# Antibody Fv variants against a trigger factor domain

The target is the FKBP-type PPIase domain of *Coxiella burnetii* trigger factor.

Target sequence (residues cited without a prefix): DDRVIIDFEGTLDGKPFERGSAKDFQLELGSKRMIAGFEEGIEGMKPGESKALDITFPADYPSEDLAGKAAVFNITLQKVMAPELP

Starting Fv (heavy chain H: and light chain L:, each numbered sequentially): VH: EVQLVESGGGLVKPGGSLRLSCAASGFIFVNDDMHWVRQTPEKRLEWVATIKHDGSETYFPDSVKGRFTISRDNAKNSLYLQMNSLRAEDTAVYYCARLDTDQLFPFENQEDVWGQGTTVTVSS VL: DIVMTQTPLSLSVTPGQPASISCKSSQRLLDSYGLQNLNWYLQKPGQSPQLLIYYAYVRASGVPDRFSGSGSGTDFTLKISRVEAEDVGVYYCMQSFTTSYTFGGGTKVEIK

Predicted starting complex, target first:
């Protein structure tokens, strides 16, 4: 349940889509905030590593433009941090 | 536990000023745009301020523009509302909120967080 | 500003019966991503507002399936299939289509 800092860019058919990208985004692994496959694809990455994840949006995703579509998320892992304690 | 706790409300005369604070815990504050929403004595809800996660942009309705300023300190997980030139119609319960309305698309769902509110009374 | 008009102003409902609340916006809330930027909140007595429905029809986490949202364009509806005592409170719609968010005037739901 480590916290990571990542950059990511989502593409459909090789074209970036709006609201599919972020820089310096902090994510708590295991939070299940992201669609299936996203957090799992980051596991095992090392700082400085980049990876392309093939992820299909859920068929019931609220955006009709994205629902059921196969996307590629290009992810760079910048840093791994221990979970923050209370 | 995800939590927002407001403070700084009180009684103030028209024309006066107050500064509200909101302490955040239990979530990654630096990722999120933050908001202030007020509830009038008539139970109307009115959005009054937004600040982007990095503080780069702020937004206000015309009713408070020029009188209210929103700011954040991401190192302290804190959000602030400076209210100047207060009027009777600014009397309300002020909520600190994370309205998760501009969600990035790989997110699975939308999750709002609201504080308990702090009461501001503007009266002669 | 986008004006949000809720009807009715109040409902008095026998437990177990359905309830329906209307919200009309002064302009369309459909964005370029195909999302209807209409949200529903419930404020129970003594509590802060809580999100029930977003994007017009998606239930927030933990919201019972007796709550459903529908509508498009400018006309939106929240339905409670069987009202329970815990559903008492004031319901608000809210548009998030623009950065100038606006709320409906609220609908008070009571058990008779």
């Amino acid at each position: 349940d480590d916290r990571v800092i990542i950059d990511f860019e989502g593409t459909l058919d090789g074209k970036p889509f709006e609201r599919g990208s972020a820089k310096d985004f902090q994510l708590e692994l295991g939070s299940k905030r992201m669609i299936a496959g996203f957090e799992e694809g980051i596991e095992g990455m090392k700082p400085g590593e980049s990876k392309a994840l093939d992820i299909t949006f859920p068929a019931d995703y609220p955006s009709e433009d994205l629902a059921g579509k196969a996307a590629v998320f290009n992810i760079t892992l910048q840093k791994v941090m221990a979970p923050e304690l209370p | 536990e995800v939590q927002l706790v407001e403070s700084g409300g009180g009684l103030v005369k028209p024309g006066g000023s107050l500064r509200l604070s909101c302490a955040a815990s239990g979530f990654i504050f630096v990722n999120d745009d933050m908001h202030w929403v007020r509830q009038t004595p008539e139970k109307r809800l009115e959005w009054v301020a937004t600040i982007k996660h990095d503080g780069s942009e702020t937004y206000f309705p015309d009713s408070v523009k020029g009188r209210f300023t929103i700011s954040r300190d991401n190192a302290k997980n804190s959000l602030y509302l400076q209210m100047n030139s207060l009027r009777a119609e600014d009397t309300a319960v002020y909520y600190c909120a994370r309205l998760d309305t501009d969600q990035l698309f790989p997110f699975e769902n939308q999750e709002d967080v609201w504080g308990q509110g702090t009461t501001v009374t503007v009266s002669s | 500003d986008i004006v949000m008009t809720q009807t009715p102003l109040s409902l008095s409902v026998t437990p177990g019966q359905p309830a329906s609340i209307s919200c009309k916006s002064s302009q369309r809330l459909l964005d370029s991503y195909g999302l209807q930027n209409l949200n529903w909140y419930l404020q129970k007595p003594g509590q802060s507002p809580q999100l029930l429905i977003y994007y017009a029809y998606v239930r927030a986490s933990g919201v019972p399936d007796r709550f459903s949202g529908s509508g498009s364009g400018t006309d939106f509806t929240l339905k409670i299939s069987r009202v329970e005592a815990e559903d008492v409170g004031v319901y608000y719609c809210m548009q998030s289509f623009t950065t100038s968010y606006t709320f409906g005037g609220g609908t008070k739901v009571e058990i008779k």

All structures and binding effects here are computed predictions, not measurements.

## H:N31L/H:P106F

With H:N31L/H:P106F, predicted affinity falls sharply from the starting design, the initial reference. There, H:Asn31 in CDR-H1 hydrogen-bonds to the target's Gln26 backbone, and H:Pro106 in CDR-H3 occupies a hydrophobic pocket formed by Phe8, Met34, Phe38 and Phe73. The mutant cannot be placed reliably, so its contacts are unknown. Leucine lacks the amide for that bond and phenylalanine may overfill the pocket, but neither effect is isolated.

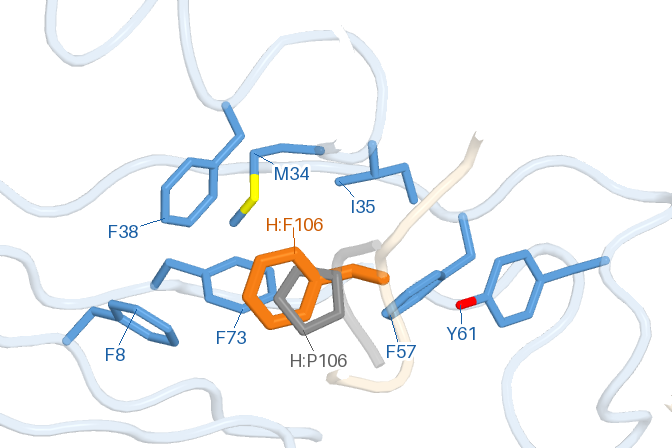
H:P106F (old side chain gray, new orange) with target residues in blue, including Phe8, Met34, Phe38 and Phe73. Throughout, dashed lines are the polar contacts of just the one model drawn; a bond that most other predictions lack is treated as absent in the text.

## H:D102N/H:P106L

H:D102N/H:P106L is predicted to be helpful and becomes the reference. H:Leu106 lies against Phe8, Met34 and Phe38 and keeps the backbone hydrogen bond with Ile35. H:Asn102, like the aspartate before it, only grazes Arg19. In CDR-L1, L:Tyr33 leaves Arg19 and bonds to the Glu18 backbone. A flexible aliphatic side chain may fit the pocket better than proline, though either change could contribute.

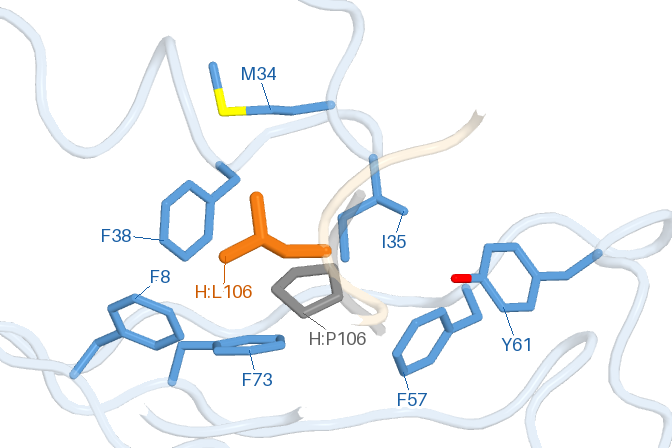
H:P106L among Phe8, Met34, Ile35 and Phe38.

## H:Q103P/H:F105Y

For H:Q103P/H:F105Y, both in CDR-H3, predicted affinity falls. The backbone hydrogen bond from H:Gln103 to Arg19 disappears with proline, which restricts the loop and has no amide hydrogen. H:Tyr105 keeps phenylalanine's contacts, including Phe17, Phe57 and Leu66, and adds a bond to Arg19. However, L:Tyr55 loses its bond to Arg19, as does H:Phe107 to Tyr61, suggesting a less favorable loop arrangement.

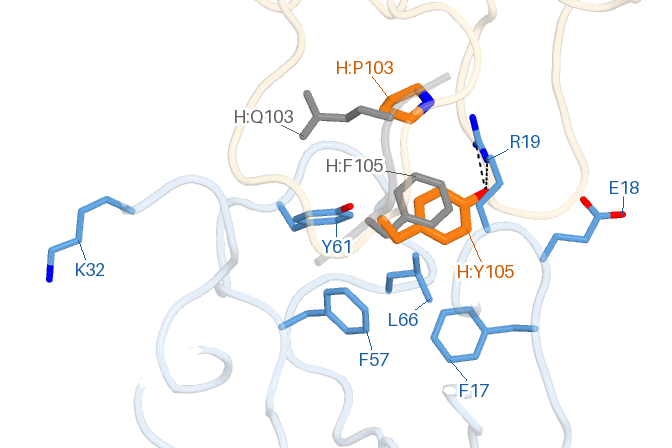
H:Q103P/H:F105Y with Phe17, Arg19, Phe57 and Tyr61.

## H:E108D/L:Y55S

The H:E108D/L:Y55S pair is predicted to be harmful. H:Asp108 in CDR-H3 keeps the backbone bond with Arg33 but no longer reaches Met34 and Ile35. In CDR-L2, L:Ser55 gives up tyrosine's hydrogen bond to Arg19 and most of its contact with Pro62. Both side chains are shorter, and new contacts from H:Asn109 and H:Glu111 to Arg33 apparently do not compensate.

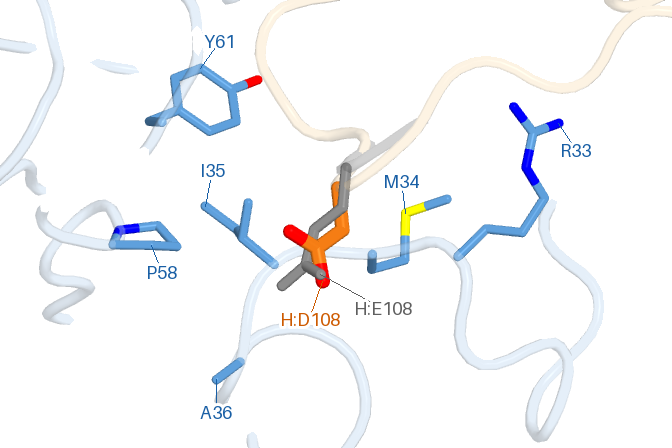
H:E108D beside Arg33, Met34 and Ile35.

## L:S32R/L:L35Q

When CDR-L1 carries L:S32R/L:L35Q, predicted affinity falls steeply. L:Ser32 hardly meets the target, whereas L:Arg32 forms a salt bridge with Glu18. L:Gln35 bonds to Arg19 but loses leucine's contact with Pro62, and H:Phe105 loses its Glu18 contact and backbone bond to Tyr61. The new polar pairs must compete with water and may be worth less than what they displace.

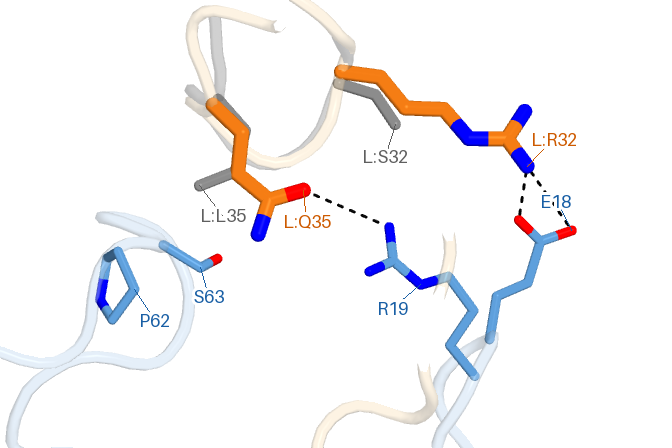
L:S32R/L:L35Q with Glu18, Arg19, Pro62 and Ser63.

## H:F105W/L:S32N

H:F105W/L:S32N is predicted to be harmful. Compared with phenylalanine, H:Trp105 gains Ser63 but loses Glu18, Phe57 and the backbone bond to Tyr61. L:Asn32, like serine, only brushes Asp65. The bulky indole is therefore the likelier cause, perhaps because it cannot settle against Phe57.

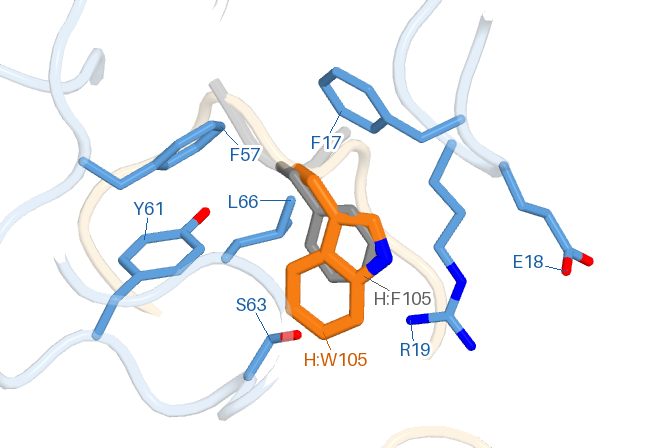
H:F105W with Phe17, Phe57, Tyr61 and Ser63.

## H:N102D/H:Q103P

In the H:N102D/H:Q103P mutant, predicted affinity falls. The restored H:Asp102 forms a salt bridge with Arg19, but proline again removes the backbone bond to that residue, and H:Phe105 loses its bond to Tyr61. Both mutants containing H:Pro103 fare worse, which implicates the proline without proving it responsible.

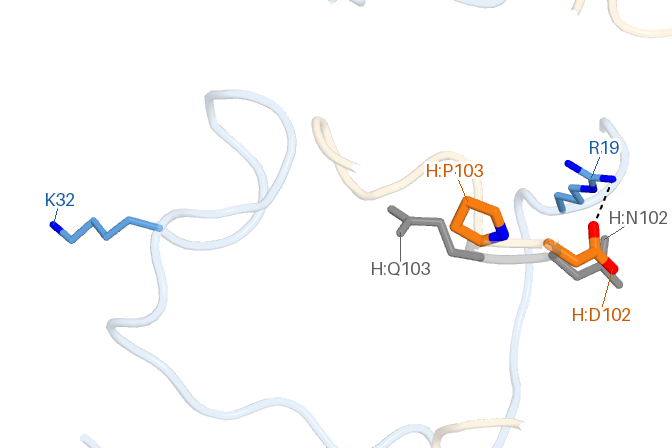
H:N102D/H:Q103P near Arg19 and Lys32.

## H:D32S/H:E108V

With H:D32S/H:E108V, predicted affinity rises, and both changes pass into the reference. H:Val108 retains the backbone bond with Arg33 and the contacts with Met34 and Ile35, and now also rests against Arg33. H:Leu106 gains contact with Ile35. Valine plausibly suits this largely nonpolar patch better than a carboxylate does. Neither H:Asp32 nor H:Ser32 in CDR-H1 touches the target consistently, although an indirect contribution remains possible.

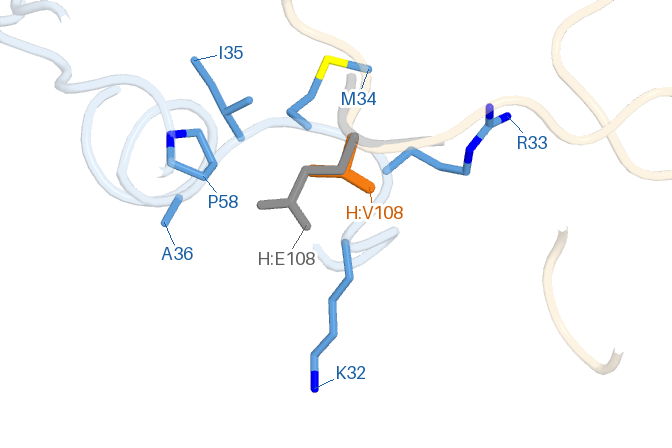
H:E108V beside Arg33, Met34 and Ile35.

## H:Q103R/H:F107E

H:Q103R/H:F107E is predicted to be helpful, and this CDR-H3 mutant becomes the reference. The contacts do not explain why. H:Arg103 keeps the backbone bond to Arg19 but brings a like charge close to it. H:Glu107 still touches Met34, yet loses phenylalanine's contacts with Phe25 and Arg33 and its backbone bond to Tyr61. The salt bridge between H:Asp100 and Arg33 also disappears.

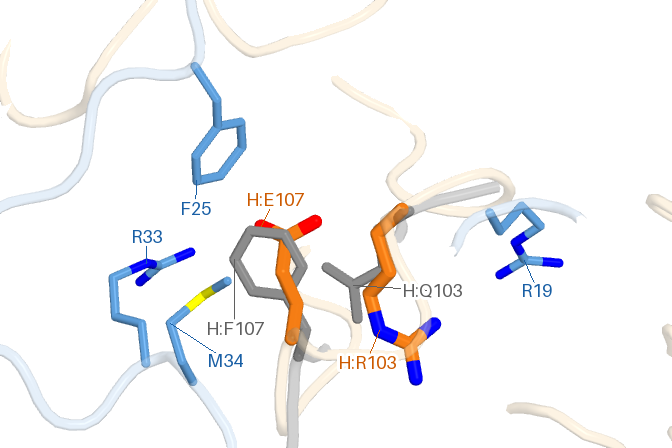
H:Q103R/H:F107E with Arg19, Phe25, Arg33 and Met34.

## H:N102G/H:L106P

For H:N102G/H:L106P, predicted affinity falls sharply. H:Gly102 stays as marginal to Arg19 as asparagine, and H:Pro106 has the same pocket neighbors and Ile35 backbone bond as leucine. These contacts do not account for the loss. Proline may fill the pocket less snugly, and glycine may loosen the loop.

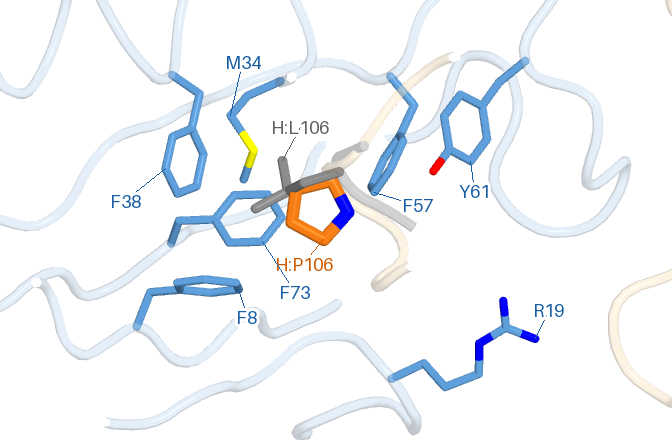
H:L106P among Phe8, Met34, Phe38 and Phe73.

## H:F105P/H:L106P

The adjacent prolines of H:F105P/H:L106P are predicted to be harmful. H:Pro105 still meets Phe17, Phe57 and Leu66, but loses the backbone bond with Arg19 and the packing against Glu18 and Tyr61. H:Pro106 keeps leucine's partners. The missing ring and stiffer backbone may outweigh gains elsewhere, including the restored salt bridge from H:Asp100 to Arg33.

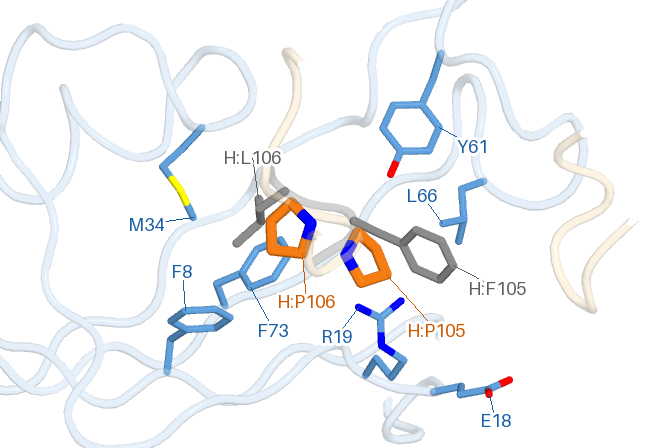
H:F105P/H:L106P with Phe8, Arg19, Met34 and Tyr61.

## H:F105Y/H:V108M

H:F105Y/H:V108M leaves predicted affinity about level, so the reference stands. H:Tyr105 preserves phenylalanine's backbone bonds and most of its packing, except against Tyr61. H:Met108 trades valine's packing against Arg33 for Pro58 while keeping the backbone bond. Both sites seem to tolerate these largely nonpolar replacements, although opposing effects could cancel.

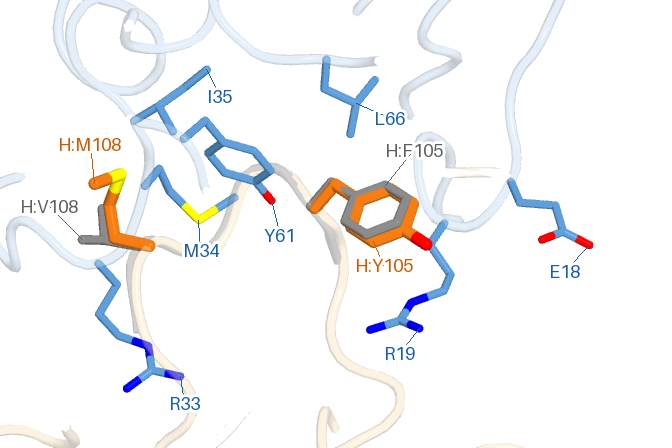
H:F105Y/H:V108M with Arg19, Arg33, Met34 and Tyr61.

## H:R103D/H:F105D

H:R103D/H:F105D is predicted to be strongly harmful. H:Asp103 removes the like charge near Arg19, and H:Asp105 forms a salt bridge with that arginine. However, the ring's packing against Glu18, Phe57 and Tyr61 is gone, as are the bonds from L:Tyr33 to Glu18 and L:Tyr55 to Arg19. Placing a carboxylate against Phe17 and Leu66 probably costs more than the charge pairing returns.

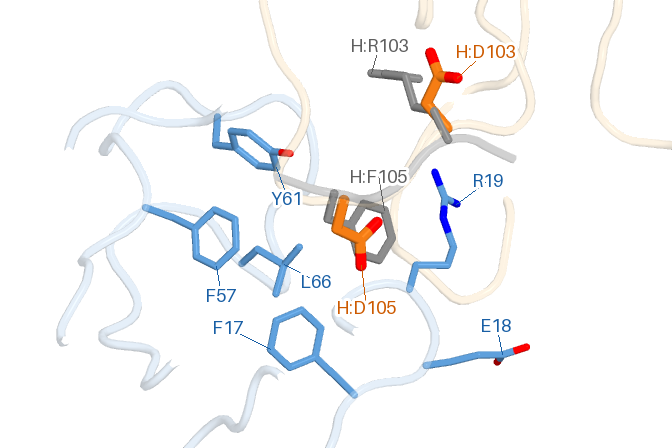
H:R103D/H:F105D with Phe17, Arg19, Phe57 and Leu66.

## L:Y33L/L:Y55F

With L:Y33L/L:Y55F, predicted affinity falls far below the reference. L:Leu33 keeps its backbone bond to Ser63 but loses tyrosine's packing and hydrogen bond with Glu18. L:Phe55 still lies against Pro62 but has no hydroxyl to bond to Arg19, and H:Arg103 also loses its bond there. The tyrosines' polar contacts appear important, though their shares cannot be separated.

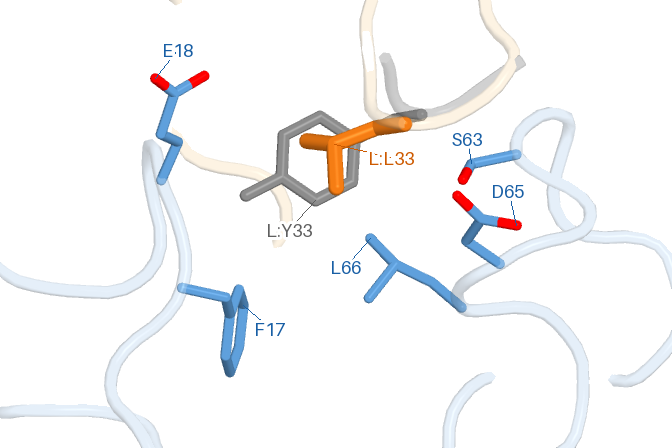
L:Y33L near Phe17, Glu18 and Ser63.

## H:L104K/H:F105M

H:L104K/H:F105M is predicted to be harmless but offers no clear gain and is not kept. H:Lys104 exchanges leucine's Phe25 contact for Phe8 and bonds to the Ser21 backbone. H:Met105 no longer lies against Glu18 or Tyr61, but retains Phe17, Arg19, Phe57, Leu66 and the backbone bonds. Methionine and the hydrocarbon stem of lysine may supply enough nonpolar surface to substitute.

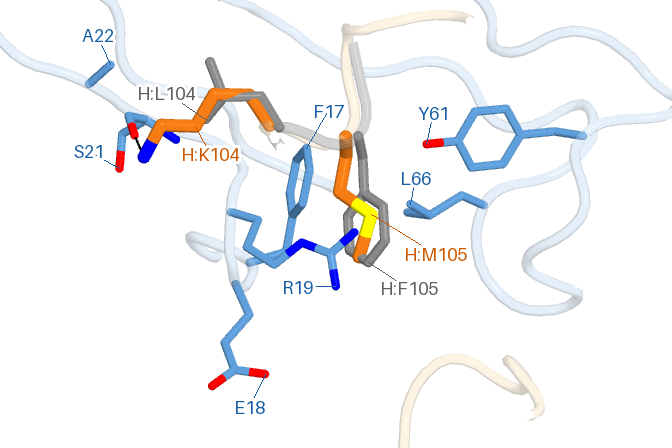
H:L104K/H:F105M with Phe17, Arg19, Ser21 and Leu66.

## H:L106P/L:V58T

In H:L106P/L:V58T, predicted affinity falls steeply. Proline again keeps leucine's pocket partners, while the more polar L:Thr58 in CDR-L2 retains little of valine's contact with Pro62. That loss may contribute, but every mutant restoring H:Pro106 fares worse, suggesting a preference for leucine that contact partners alone do not reveal.

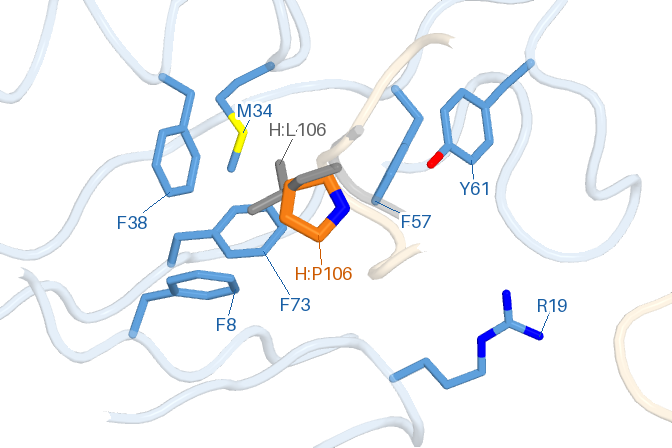
H:L106P with Phe8, Met34, Phe38 and Phe73.

## The resulting design

The best design carries H:D32S/H:D102N/H:Q103R/H:P106L/H:F107E/H:E108V and an unchanged light chain. Its predicted affinity is far above that of the start, and its interface is modeled with confidence.

Final sequence: VH: EVQLVESGGGLVKPGGSLRLSCAASGFIFVNSDMHWVRQTPEKRLEWVATIKHDGSETYFPDSVKGRFTISRDNAKNSLYLQMNSLRAEDTAVYYCARLDTNRLFLEVNQEDVWGQGTTVTVSS VL: DIVMTQTPLSLSVTPGQPASISCKSSQRLLDSYGLQNLNWYLQKPGQSPQLLIYYAYVRASGVPDRFSGSGSGTDFTLKISRVEAEDVGVYYCMQSFTTSYTFGGGTKVEIK

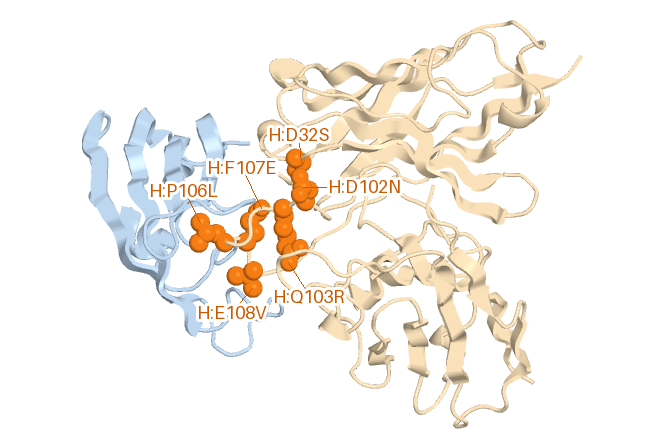
The final complex, with the target pale blue, the binder pale orange and side chains that differ from the start as orange spheres.

## What the predictions favor

CDR-H3 carries the interface, combining hydrophobic packing with backbone hydrogen bonds to Arg19, Arg33, Ile35 and Tyr61. Because all changes come in pairs, preferences at single positions are inferences.

The predictions favor H:Leu106 in the pocket lined by Phe8, Met34, Phe38 and Phe73, H:Phe105 against Phe17, Phe57 and Leu66, and nonpolar H:Val108 beside Met34 and Ile35. H:Tyr105, H:Met105, H:Met108 and H:Lys104 appear tolerated in particular pairings. H:Arg103 and H:Glu107 are favored together, for unclear reasons. On the light chain, the models favor keeping L:Tyr33 and L:Tyr55 for their bonds to Glu18 and Arg19, and nonpolar L:Leu35 and L:Val58 against Pro62.

The predictions argue against proline at H:103, H:105 or H:106, tryptophan or aspartate at H:105 and, less certainly, phenylalanine at H:106. They also discourage trading packing or existing hydrogen bonds for salt bridges: every mutant that gains one to Glu18 or Arg19 loses other contacts, and its predicted affinity falls.